Design review of a minibinder against Helicobacter acylphosphatase

The binder covered a patch of Helicobacter acylphosphatase made of helical surface and an adjoining loop, with nonpolar side chains bordered by polar groups. The starting design was a 65-residue minibinder that met this patch with two helices. All structures and binding effects described here were computed, and none was measured.

Target sequence: MIKTLKIKVTGKVQGVGYRKFSKAKADALKITGWSKNLSDGSVEIYAQGDGVHLENFLSLLKTGPIKAQVEDVKFETIADQNFSHFEILE

Starting binder: VEENPNGNGPKTDDELLLERLFDILEAAMLAMDSGDEEIARKAAELKNLAYALIRITKKHYAASQ

Each trial mutated the incumbent, the best binder up to that point.

1. F22L/Y51R/K58G replaced binder F22, which lay against target F21, K25, L60 and T63; binder Y51, which touched target S59; and binder K58, which touched target I66 and hydrogen-bonded to the backbone of target T63, P65 and A68. The prediction was that the combination weakened binding, and the incumbent stayed. No reliable pose emerged, so the contacts could not explain the loss.

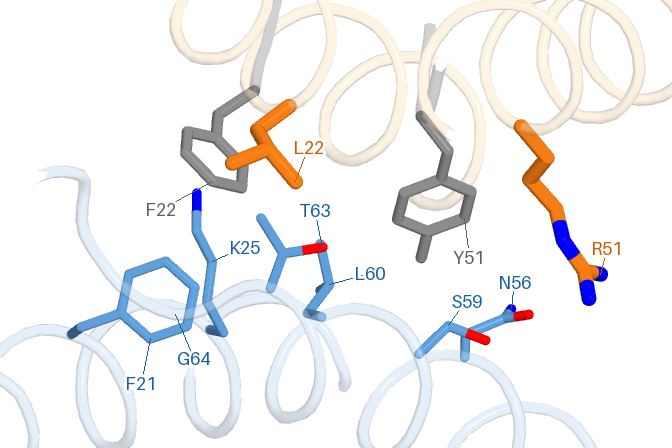
F22L and Y51R near target F21, K25, S59, L60 and T63, with old side chains gray, new ones orange and target residues blue. Throughout, dashed lines are the polar contacts of just the one model drawn; the description keeps to bonds found in a majority of the models.

2. L25F enlarged a binder residue that rested on target L60. Versus the incumbent, it was predicted to bind far better and was carried forward. The ring reached target N56 as well as L60, while binder Y51 gained a hydrogen bond to the target S59 backbone. The gain may have come from the ring itself or from the way neighboring contacts resettled.

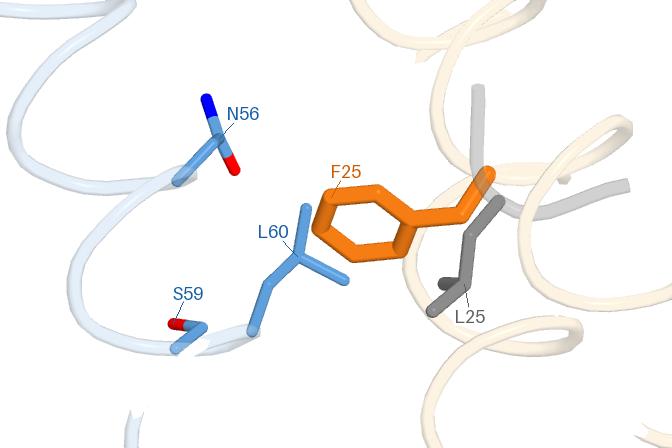
L25F beside target N56, S59 and L60.

3. Y51F removed the hydroxyl from the tyrosine that bonded to the target S59 backbone and touched target S59 and T63. Predicted binding after this mutation was greatly reduced, and it was set aside. The ring kept its packing but could no longer hydrogen-bond, which probably accounted for the cost in this background.

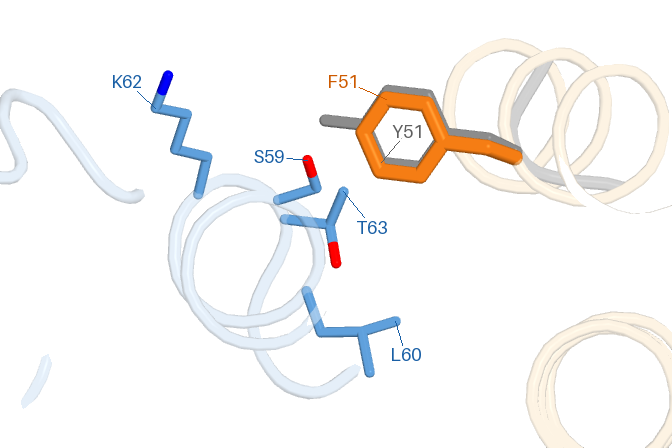
Y51F beside target S59, L60, K62 and T63.

4. E26Q neutralized a glutamate that formed a salt bridge with target K25 and touched target A28. The modelled complex was likely looser than the incumbent's. Glutamine kept only the A28 contact, and binder D33 lost its hydrogen bond to target H53. Either polar loss could have contributed.

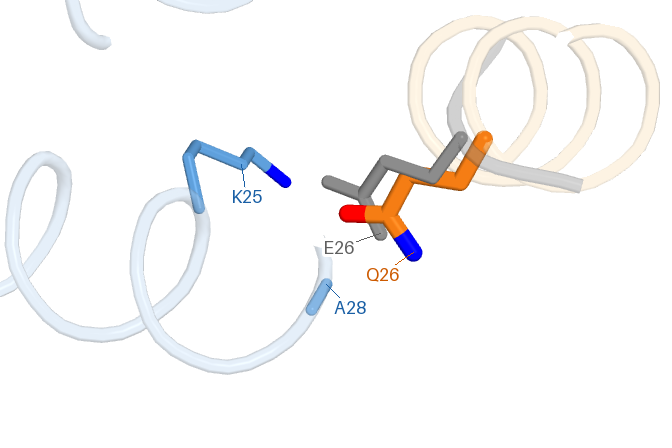
E26Q beside target K25 and A28.

5. L18G/E26V/Y51F changed the leucine on target I66, the glutamate paired with target K25 and the tyrosine bonded to target S59. The predicted interaction was essentially unaffected, and the incumbent stayed. All three new residues only grazed the target, but binder E15, F22 and T57 gained contacts with target K67, T63 and I66, respectively. These may have offset the losses.

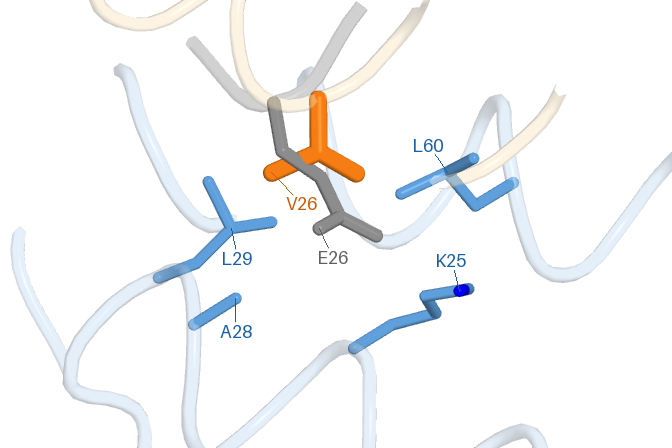
E26V near target K25, A28, L29 and L60.

6. K58M replaced the lysine that hydrogen-bonded to the backbone of target T63, P65 and A68. The prediction was that it weakened binding. Methionine lay against target T63 and I66 without those bonds, suggesting that the loop's carbonyl oxygens were better served by a charged donor than by nonpolar contact.

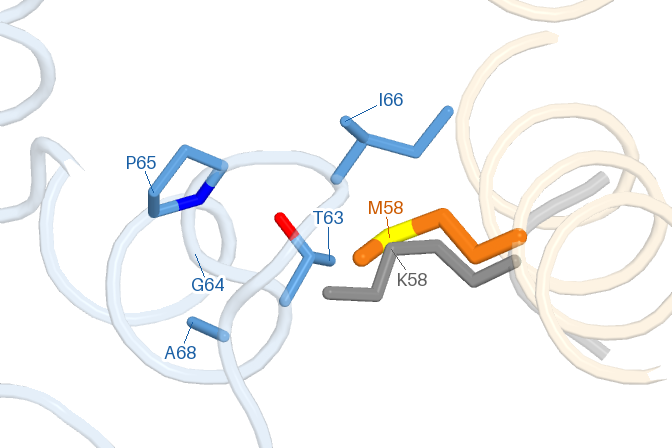
K58M beside target T63, G64, P65, I66 and A68.

7. G7Y added a ring at a binder loop position that brushed target K67. Versus the incumbent, it was predicted to bind about equally well and was not kept. The tyrosine found no lasting contact, so it probably lay outside the working interface.

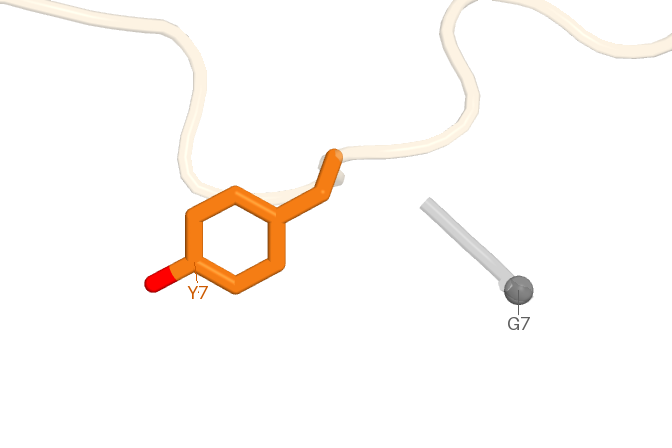
G7Y, with the old binder laid onto the new pose and no target residue close enough to draw.

8. E26V/D33E/Y51F altered the binder's polar links to target K25, H53 and S59, respectively. Predicted binding after these mutations improved, and all three were carried forward. Binder V26 made only glancing contacts, F51 stayed on target S59, and binder E33 both bonded to and lay against target H53. Binder F22 also regained target T63. Glutamate's longer reach may have helped, but no variant isolated it. Y51F, costly alone, had now been tolerated twice alongside E26V, suggesting that its effect depended on the surrounding sequence.

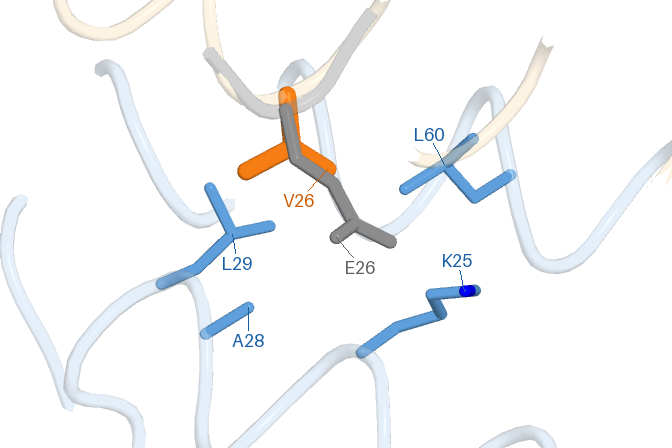
E26V near target K25, A28, L29 and L60.

9. D14T/E15K/K58R changed an aspartate that grazed target I66, a glutamate that rested on it, and the lysine bonded to the target loop. The modelled complex was likely far looser than the incumbent's. Binder T14 and K15 kept similar contacts, while R58 added a backbone bond to target G64 but left target I66. These contacts did not readily explain so large a loss. Added positive charge near target K67 was one possible cause.

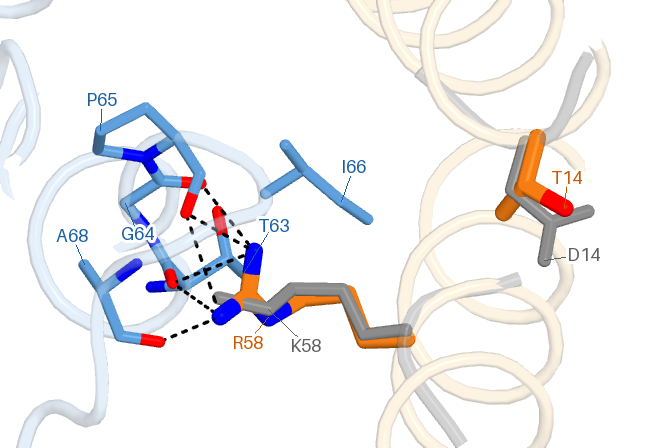
K58R and D14T near target T63, G64, P65, I66 and A68.

10. L18G removed a side chain that leaned on target I66. The predicted interaction suffered. Glycine scarcely reached I66, the pose shifted, and binder E15 left that residue for a salt bridge with target K67. The leucine probably helped seat the first helix, which glycine's flexibility may also have destabilized.

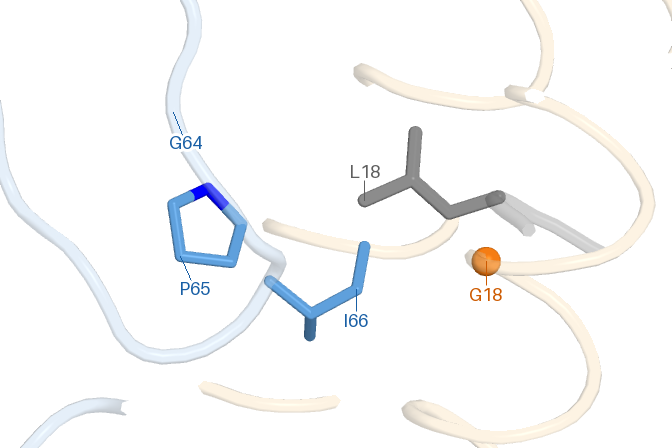
L18G beside target G64, P65 and I66.

11. L30K put a charge in place of a leucine that lightly touched target A28 and H53. The prediction was that it weakened binding. Lysine hydrogen-bonded to the target A28 backbone, but binder E33 lost its packing against target H53. The new bond may have been worth too little to cover that loss.

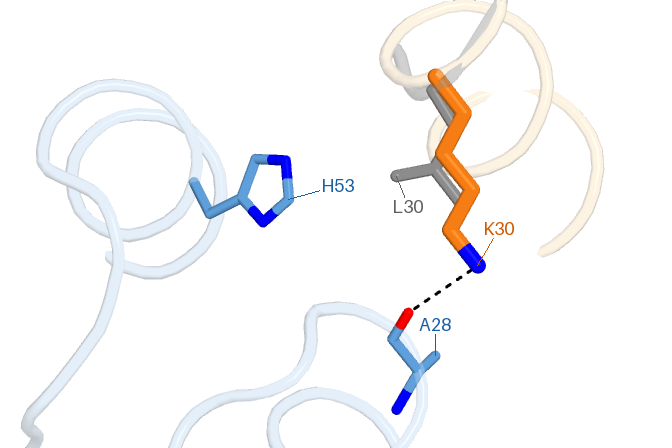
L30K near target A28 and H53.

12. M29W enlarged a methionine lying among target L29, H53 and N56. Predicted binding after this mutation was greatly reduced. Tryptophan lay instead against target V52, E55 and N56, and binder K47 lost its hydrogen bond to target N56. The rigid ring probably could not fit where the flexible chain had.

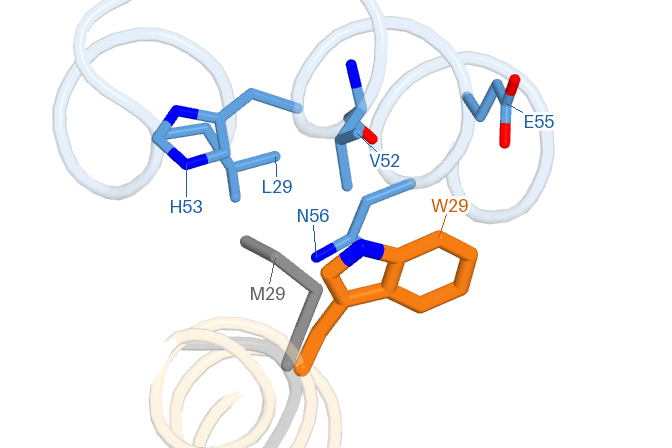
M29W among target L29, V52, H53, E55 and N56.

13. F22Y/F51T/Y61M changed three aromatic residues: the first lay on target F21, K25, L60 and T63, the second on target S59 and the third on target I66. Versus the incumbent, the variant was predicted to bind far worse. It gave no dependable pose, leaving the cause unresolved and no single mutation to blame.

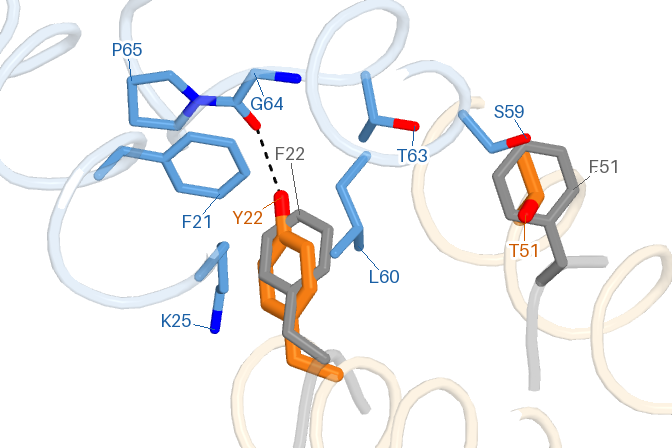
F22Y and F51T near target F21, K25, S59, L60 and T63.

14. Y61Q exchanged the tyrosine on target I66 for a smaller, polar residue. The modelled complex was likely far looser than the incumbent's. Glutamine still touched I66, so no lost partner explained the result. A broad ring may have covered that nonpolar side chain better than an amide could.

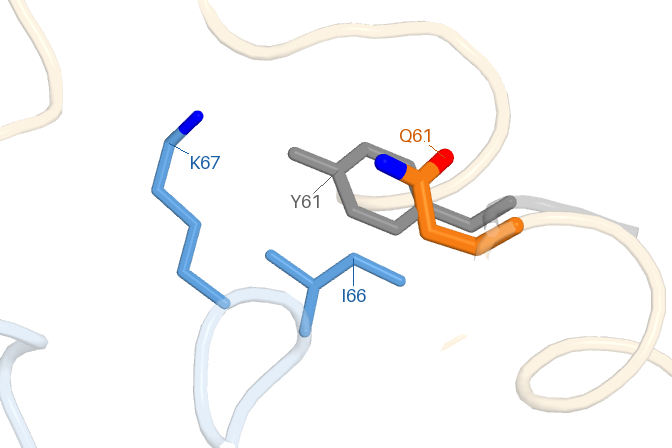
Y61Q beside target I66 and K67.

15. G7W/F22W/E33N changed the glycine near target K67, the phenylalanine on target F21, K25, L60 and T63, and the glutamate bonded to target H53. The predicted interaction suffered greatly. Binder W7 and N33 made no stable contacts, while W22 spread to target G64 and P65 and hydrogen-bonded to target T63. Losing the H53 bond or crowding binder position 22 could have been responsible, but the effects were not separated.

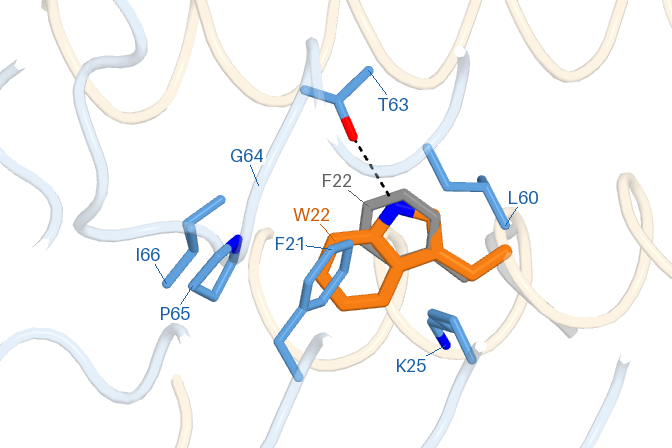
F22W among target F21, K25, L60, T63, G64 and P65.

16. F25V shrank the binder residue lying on target N56 and L60. The prediction was that it strengthened binding, and it was kept. Valine only brushed target L60, but binder L18, F22 and M29 gained contacts with target P65, G64 and L60, respectively, as packing on target L29 and H53 receded. Since phenylalanine had beaten leucine in an earlier background, size alone explained neither result. This position may instead have tuned how the helix settled.

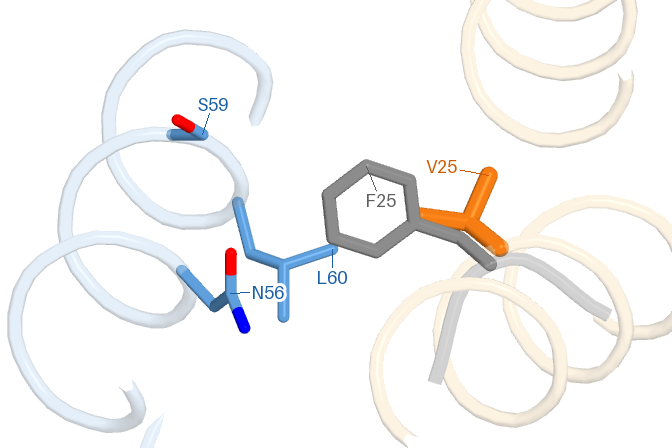
F25V beside target N56, S59 and L60.

The best design overall came from trial 16 and carried L25V/E26V/D33E/Y51F relative to the start. It was predicted to bind far better than the starting binder, and its interface was modelled with confidence.

Final binder: VEENPNGNGPKTDDELLLERLFDIVVAAMLAMESGDEEIARKAAELKNLAFALIRITKKHYAASQ

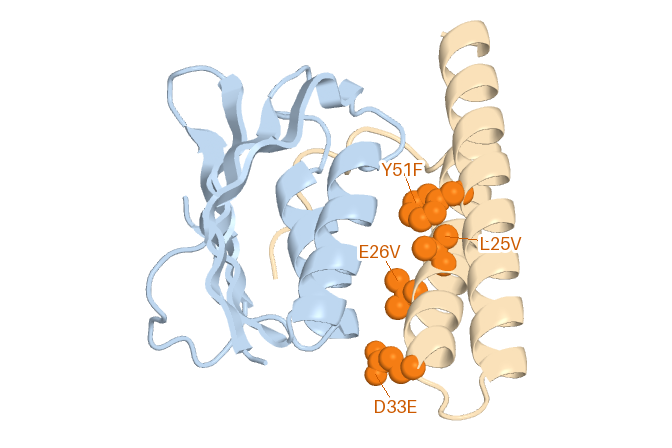
The whole final complex, with the target pale blue, the binder pale orange and side chains that differ from the start as orange spheres.

At the target's loop, the predictions favored a lysine at binder position 58 to bond with the backbone, with a leucine at 18 and an aromatic ring at 61 to cover target I66. On the target's helices, the best design placed binder F22 against target F21, K25, L60 and T63, a flexible binder M29 against target N56 and L60, and binder E33 within bonding reach of target H53. Binder positions 25, 26 and 51 were best judged together, with valine, valine and phenylalanine preferred in the company of E33, and position 7 showed no benefit from tyrosine. The predictions argued against glycine at binder position 18, tryptophan at 29, lysine at 30, methionine at 58 and glutamine at 61, and against removing the charge at 26 or the hydroxyl at 51 in isolation.